Mutating a minibinder against a bacterial MIP18 family-like protein

The target was a bacterial MIP18 family-like domain-containing protein.

Target sequence: MSDEDLVYEVLKECYDPEIPLNVVDLGLIYEVKANTDSVDIKMSVTSPACPSGTVIAGDIQKKLTEAGFPTPKVQIVMEPAWSPQRISEAGRKALGI

Starting binder: HHHLSARELIRIALRFARDHLRRLQRLFRALEDRARRLEARGGDRETLRKVRQSMIRVRQQIRQTRRIIAALEQ

Computed backbone of the complex, before any changes:
């Protein structure tokens, strides 16, 4: 199992505070780059008005540090905009949509 | 104005708990593999300590999730 695979399993323990779904199934994770020295994550938010992006980013950084990644970096981007089509099949089933 | 019966709420909770258990089991195996790789390389005792502590936390979450499933199945 690769370091990138472990990163995704850690991210599946991180939740949006308003939608009861992990950030991977919600489609908020746009990019993961796992390196020897770093983990770089690009993510978005469900709405530009949503104040939860920094809370989610902080939780991701905490959990990746606990999993032994030395300097996780989380970048919040607004482009491309998140949309409900990004929700995974598992996420849609869990939400009943 | 949708009202869910107790049976429907239990079914939904079981689905979430079972899905969460599967994710926790995968996470534990990924951490276990990382710990083995760190042991084989040697050198970074602090990182290995963090990974092992995370494994302890995840194992506790697995046990708790199993108890929730057992309770909901009664």
């Amino acid at each position: 199992m690769s370091d990138e695979d472990l990163v995704y399993e850690v991210l599946k323990e991180c939740y949006d505070p308003e939608i009861p779904l992990n950030v991977v199934d919600l489609g908020l994770i746009y990019e993961v780059k796992a390196n020897t020295d770093s983990v770089d994550i690009k993510m978005s938010v469900t709405s530009p008005a949503c104040p939860s992006g920094t809370v989610i980013a902080g939780d991701i950084q905490k959990k990746l540090t606990e999993a032994g990644f030395p300097t996780p970096k989380v970048q919040i981007v607004m482009e491309p905009a998140w949309s409900p089509q990004r929700i995974s099949e598992a996420g849609r089933k869990a939400l009943g949509i | 104005h949708h009202h869910l019966s107790a049976r429907e709420l239990i079914r939904i909770a079981l689905r979430f708990a079972r899905d969460h258990l599967r994710r926790l089991q995968r996470l534990f195996r990924a951490l276990e593999d990382r710990a083995r790789r760190l042991e084989a390389r040697g050198g970074d005792r602090e990182t290995l300590r963090k990974v092992r502590q995370s494994m302890i936390r995840v194992r506790q979450q697995i046990r708790q999730t199993r108890r929730i499933i057992a309770a909901l199945e009664q």

Every structure and binding outcome here was predicted by computation, and nothing was measured.

1. The first candidate was L31V+R37Y. The binder's Leu31 rested against the target's Leu6 and Ala67, and its Arg37 formed a salt bridge with target Asp3. The candidate scored far below the starting design, which remained the running best. No reliable bound arrangement emerged, perhaps because valine has less reach than leucine and tyrosine lacks arginine's charge.

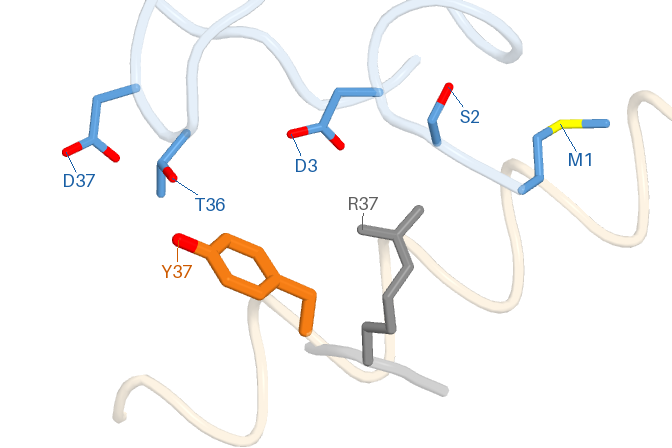
R37Y near target Asp3, Thr36 and Asp37, with the old side chain gray, the new one orange and target residues blue. These views use one predicted model apiece and draw its polar contacts as dashes; the text goes by what most predictions agree on, which may be fewer bonds.

2. R23D+R34W replaced two binder arginines. Arg23 lay against target Lys12, paired with Glu13 and hydrogen-bonded to Tyr15. Arg34 paired with target Asp3, leaned on Leu6 and Phe69, and hydrogen-bonded to the backbone of Ala67 and Gly68. The predicted effect was strongly negative, and the binder could not be placed with confidence. Aspartate may have repelled target Glu13, while tryptophan cannot form a salt bridge.

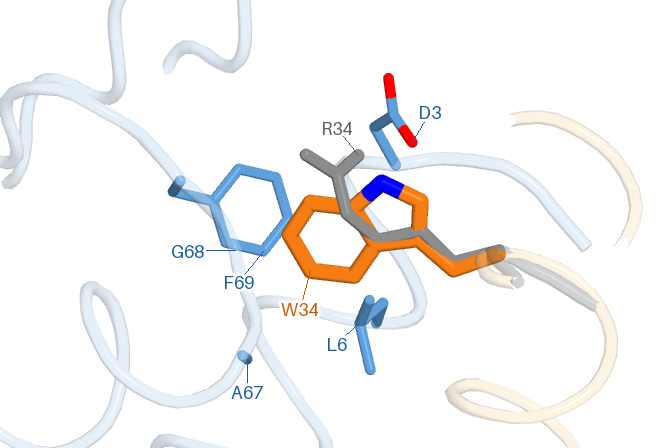
R34W laid onto the earlier design's pose, beside target Asp3, Leu6 and Phe69.

3. In R15V+Q53N, binder Arg15 had only grazed target Lys93 and Ala94, and binder Gln53 had no lasting contact. This candidate scored above the start and became the running best. Neither new residue engaged the target steadily, but binder Arg23 gained a hydrogen bond to the backbone of target Lys12. Removing a positive charge near Lys93 may have helped, though neither mutation was tested alone.

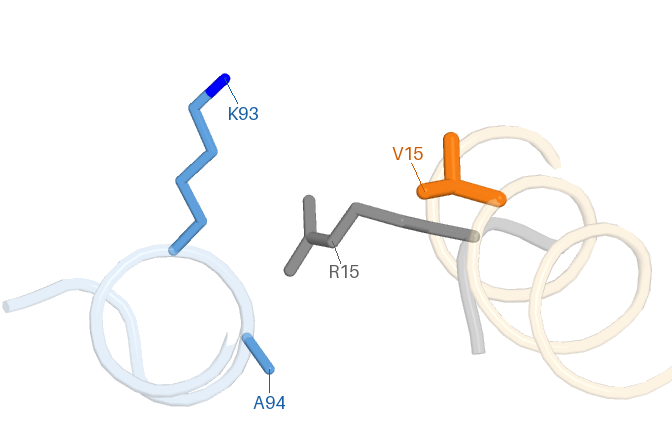
R15V beside target Lys93 and Ala94.

4. A30E+S54P changed binder Ala30, which sat against target Met1 and Leu6, and binder Ser54, which hydrogen-bonded to the backbone of target Glu66. The pair scored far below the running best and gave no dependable complex. Glutamate probably suited this partly greasy, partly acidic patch poorly, and proline could have distorted the binder's second helix.

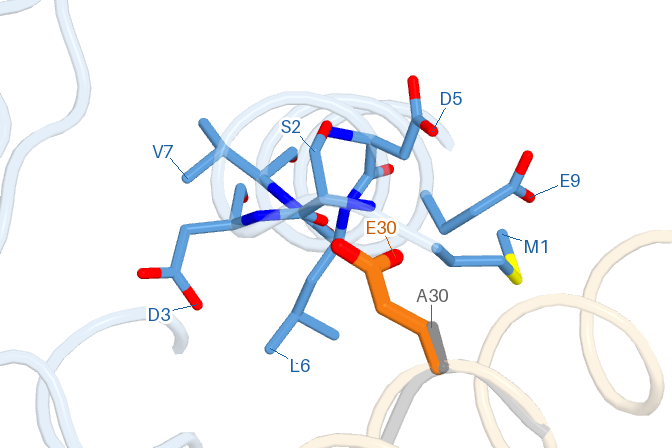
A30E laid onto the earlier design's pose, near target Met1, Asp5, Leu6 and Glu9.

5. H20R+S54R put arginines where binder His20 hydrogen-bonded to target Glu13 and binder Ser54 to the backbone of target Glu66. The predicted effect was large and negative. Both arginines formed salt bridges with those glutamates, and other contacts appeared too, but binder Asp33 and Arg37 let go of target Met1, and binder Arg57 stopped packing against Glu66. The longer side chains may have shifted the whole fit.

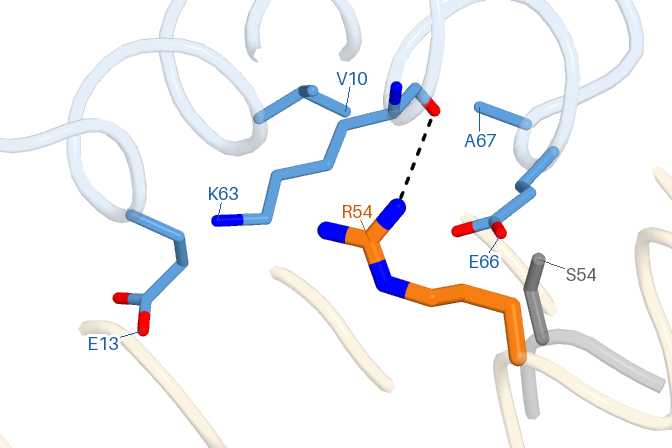
S54R near target Lys63, Glu66 and Ala67.

6. Next came H20Y+V51Y. Binder His20 had its hydrogen bond to target Glu13, while binder Val51 brushed target Glu66, Ala67 and Gly68. The result scored far below the running best, with its placement on the target uncertain. One or both tyrosines may have been too bulky.

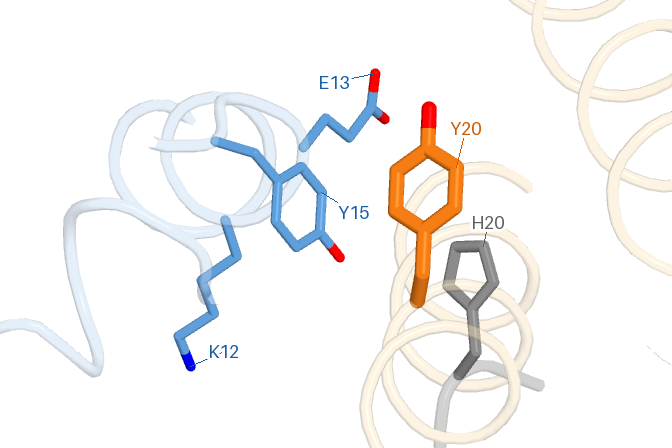
H20Y beside target Lys12, Glu13 and Tyr15.

7. L24K+R34W altered binder Leu24, in light contact with target Glu13, and binder Arg34, which linked target Asp3 to the Ala67 to Phe69 stretch. The predicted effect was sharply negative. No trustworthy pose was found. Losing the arginine's network is a plausible cause, although the lysine may have contributed.

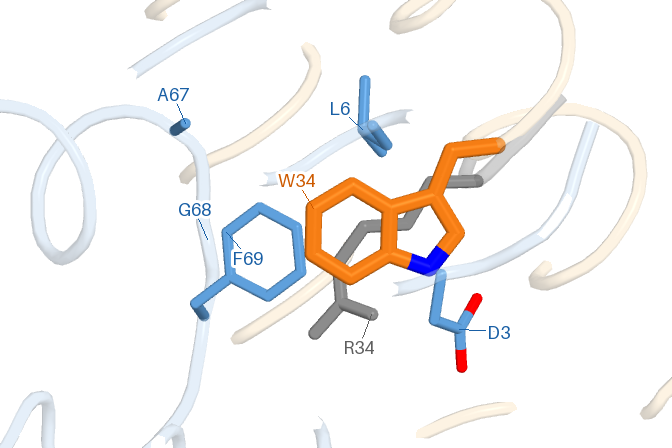
R34W among target Asp3, Leu6, Ala67, Gly68 and Phe69.

8. Before R26E+D33A, binder Arg26 packed and paired with target Glu9, close to the like charge of target Lys12, and binder Asp33 hydrogen-bonded to the backbone of target Met1. The candidate scored far below the running best. Glu26 still touched Glu9, without a salt bridge, and Ala33 only skimmed Met1. Setting acid against acid and dropping a hydrogen bond probably outweighed any relief near Lys12.

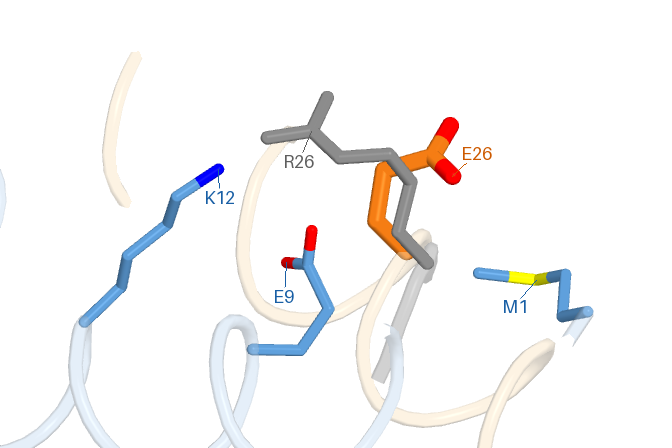
R26E with target Met1, Glu9 and Lys12.

9. R34M+T47A exchanged binder Arg34, the partner of target Asp3 and the Ala67 and Gly68 backbone, and binder Thr47, which rested on Gly68. A strongly negative predicted effect followed, with no convincing docking. Methionine can imitate arginine's greasy stem but not its charged tip, suggesting that packing alone was insufficient, though the threonine was lost too.

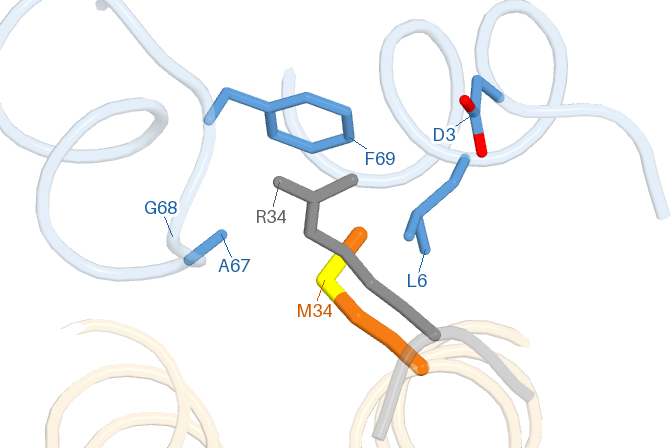
R34M near target Asp3, Leu6, Gly68 and Phe69.

10. F16M+A30L changed binder Phe16, which lay on target Ala94, and binder Ala30, which met target Met1 and Leu6. It scored above the running best, and both mutations were carried forward. Met16 made no steady contact, whereas Leu30 spread across target Met1, Asp5, Leu6 and Glu9. Binder Arg41 gained a salt bridge to target Asp37, and binder Arg26 no longer sat near target Lys12, though hydrogen bonds to Met1 disappeared. Leucine's broader packing is a likely explanation, but this pair did not isolate it.

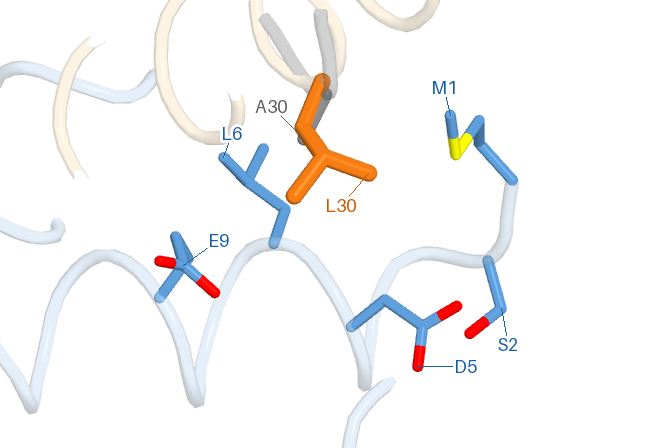
A30L against target Met1, Asp5, Leu6 and Glu9.

11. D19Q+R23N involved binder Asp19, which had no stable partner, and binder Arg23, which held target Lys12, Glu13 and Tyr15. The predicted effect was negative. Asn23 made only glancing contacts, and packing was rearranged elsewhere, with binder Leu31 leaving target Ala67. Short, neutral asparagine probably could not replace arginine's reach and charge.

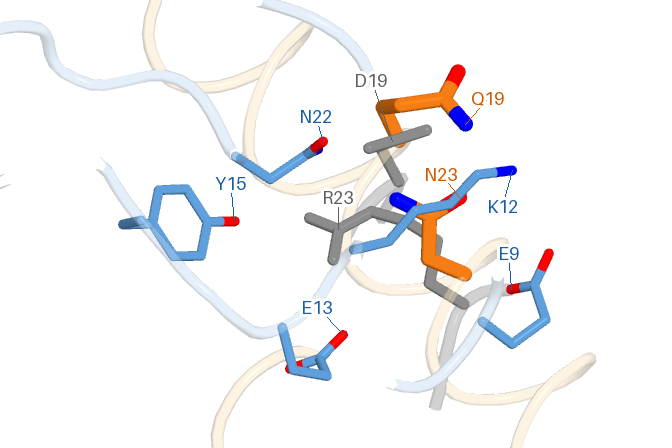
D19Q+R23N near target Lys12, Glu13, Tyr15 and Asn22.

12. R23N+Q60E combined the same swap opposite target Lys12, Glu13 and Tyr15 with a change at binder Gln60, which lacked a regular contact. This version scored far below the running best. Asn23 hardly reached the target, and Glu60 found no partner. The lost arginine contacts likely mattered, but the contacts did not explain the steeper fall.

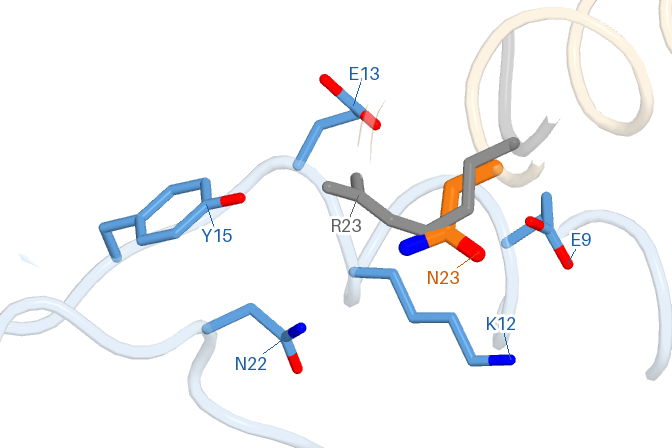
R23N facing target Glu9, Lys12, Glu13 and Tyr15.

13. L30A+Q61L restored alanine where binder Leu30 covered target Met1, Asp5, Leu6 and Glu9, and replaced binder Gln61, which grazed target Glu13. The predicted effect was heavily negative. Ala30 reached only Met1 and Leu6, and Leu61 held no contact. Binder Arg26 again neared target Lys12, and binder Arg41 lost target Asp37. This reversal supports a role for Leu30 in seating the helix, although position 61 also changed.

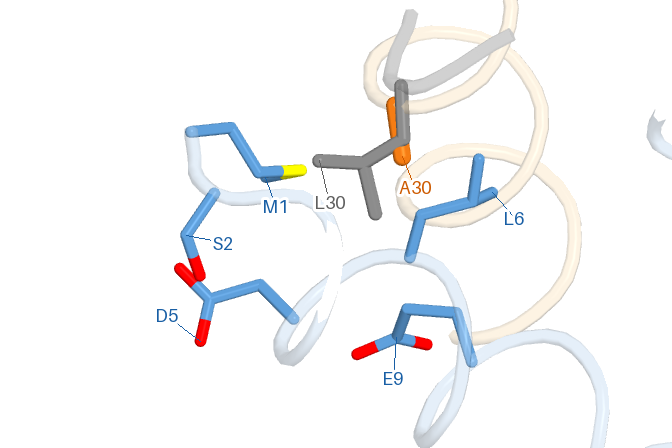
L30A beside target Met1, Asp5, Leu6 and Glu9.

14. With R23N+Q61K, the starting contacts were binder Arg23's hold on target Lys12, Glu13 and Tyr15 and binder Gln61's faint touch on Glu13. The candidate scored below the running best. Both new residues merely brushed the target, and binder Arg41 lost its salt bridge. Lys61, though near Glu13, apparently could not make up for the arginine.

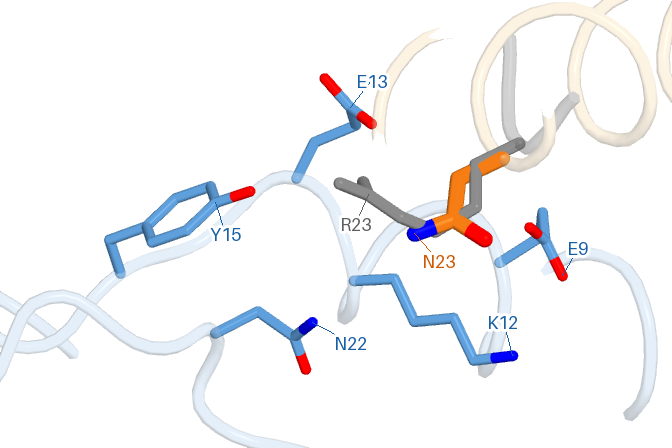
R23N with target Lys12, Glu13, Tyr15 and Asn22.

15. R23N+T47S shortened binder Arg23, the partner of target Glu13 and its neighbours, and took a methyl group from binder Thr47, on target Gly68. It scored far below the running best. Ser47 kept its contact, but Asn23 scarcely engaged, and binder Asp44 came close to target Asp37. That repulsion may have added to the cost of losing arginine.

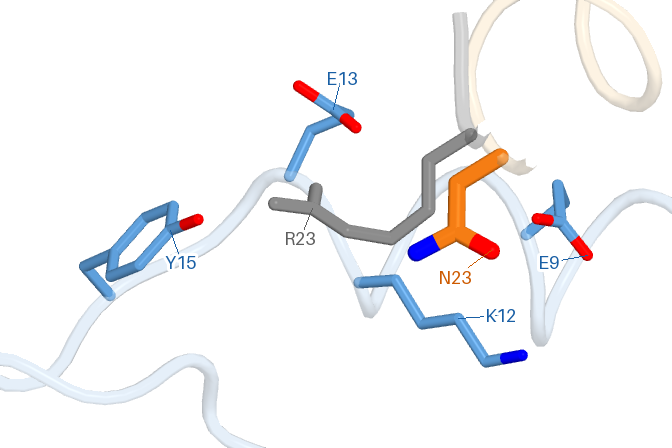
R23N beside target Glu9, Lys12, Glu13 and Tyr15.

16. R23N+R36E changed binder Arg23, at target Lys12, Glu13 and Tyr15, and binder Arg36, which had no persistent contact. The predicted effect was negative by a wide margin. Asn23 touched only lightly, Glu36 stayed unengaged, and binder Asp19 approached target Asp25. Beyond the lost contacts, a more negative binder probably suited this acidic surface less well.

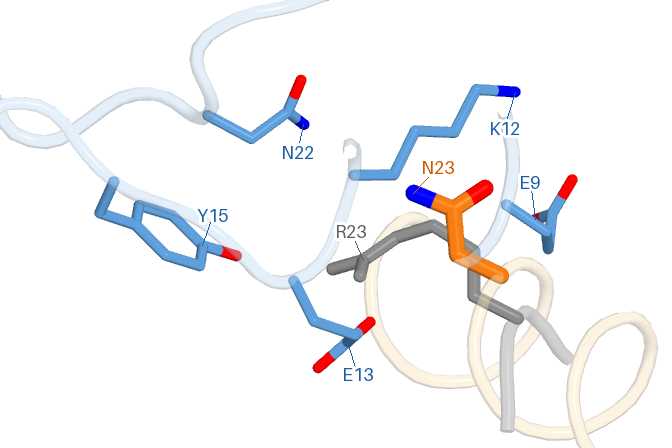
R23N near target Glu9, Lys12, Glu13 and Asn22.

17. R23K+L30A kept a positive charge where binder Arg23 met target Lys12, Glu13 and Tyr15, and trimmed binder Leu30, which lay over target Met1, Asp5, Leu6 and Glu9. The combination scored far below the running best. Lys23 still rested on Lys12 but paired with target Asp25, leaving Glu13 and Tyr15, while Ala30 covered less surface. Lysine may be a poor substitute for arginine's branched tip, though the alanine could also explain the drop.

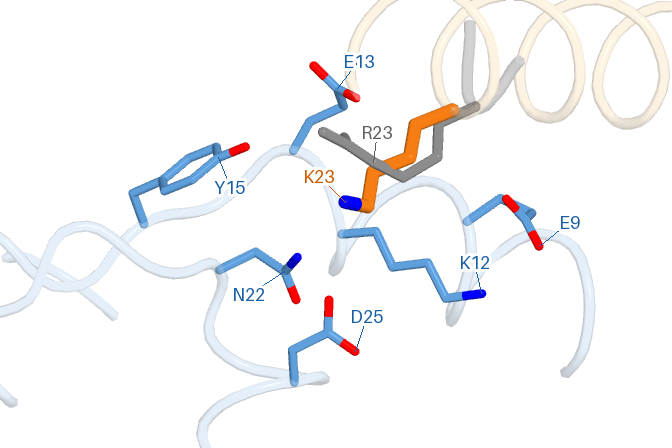
R23K among target Lys12, Glu13, Tyr15 and Asp25.

18. R34M+K50Y replaced binder Arg34, whose network around target Asp3 now included the Thr36 backbone, and binder Lys50, which skimmed target Thr65 and Glu66. The predicted effect was strongly negative, and no reliable complex resulted. The missing polar contacts of arginine were again a likely cause, with tyrosine's share unknown.

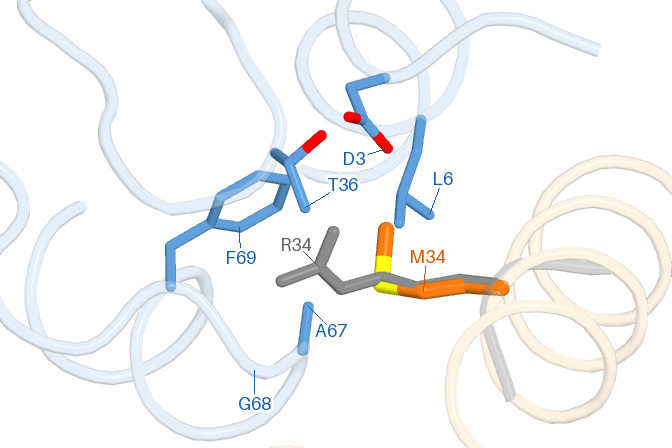
R34M laid onto the earlier design's pose, near target Asp3, Thr36 and Phe69.

The best design overall was candidate 10, carrying R15V+F16M+A30L+Q53N. It scored far above the start, and its interface was predicted with confidence.

Final binder: HHHLSARELIRIALVMARDHLRRLQRLFRLLEDRARRLEARGGDRETLRKVRNSMIRVRQQIRQTRRIIAALEQ

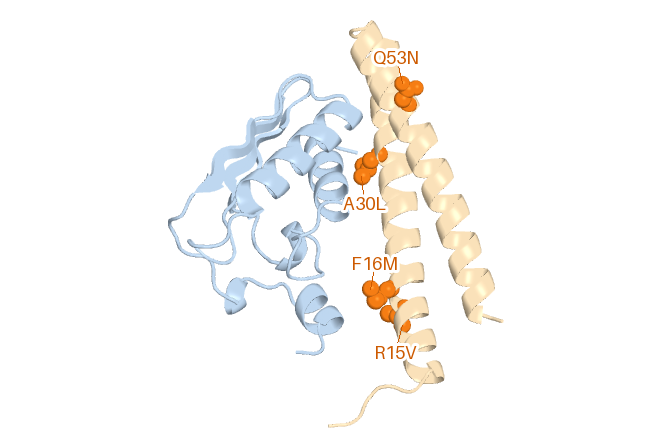
The final complex, with the target pale blue, the binder pale orange and side chains that differ from the start as orange spheres.

For this target, the predictions favored a binder helix with leucines at the centre of its contact face and arginines around them. Binder Leu27, Leu30 and Leu31 covered the patch around target Leu6, Glu9 and Val10. Binder Arg23 joined target Lys12, Glu13 and Tyr15, while binder Arg34 tied target Asp3 to nearby backbone. Every candidate that replaced either arginine scored lower, though always alongside another mutation. Binder His20, Arg26, Arg37 and Arg41 met target Glu13, Glu9, Asp3 and Asp37, respectively. From the second helix, Thr47 rested on target Gly68, and Ser54 and Arg57 held target Glu66.

The predictions disfavored candidates with acids at binder positions 23, 26 or 30, smaller side chains in place of Leu30 or Leu31, bulkier ones at 20, 51 or 54, or proline at 54. Extra salt bridges did not guarantee better predicted binding when existing contacts were lost along the way.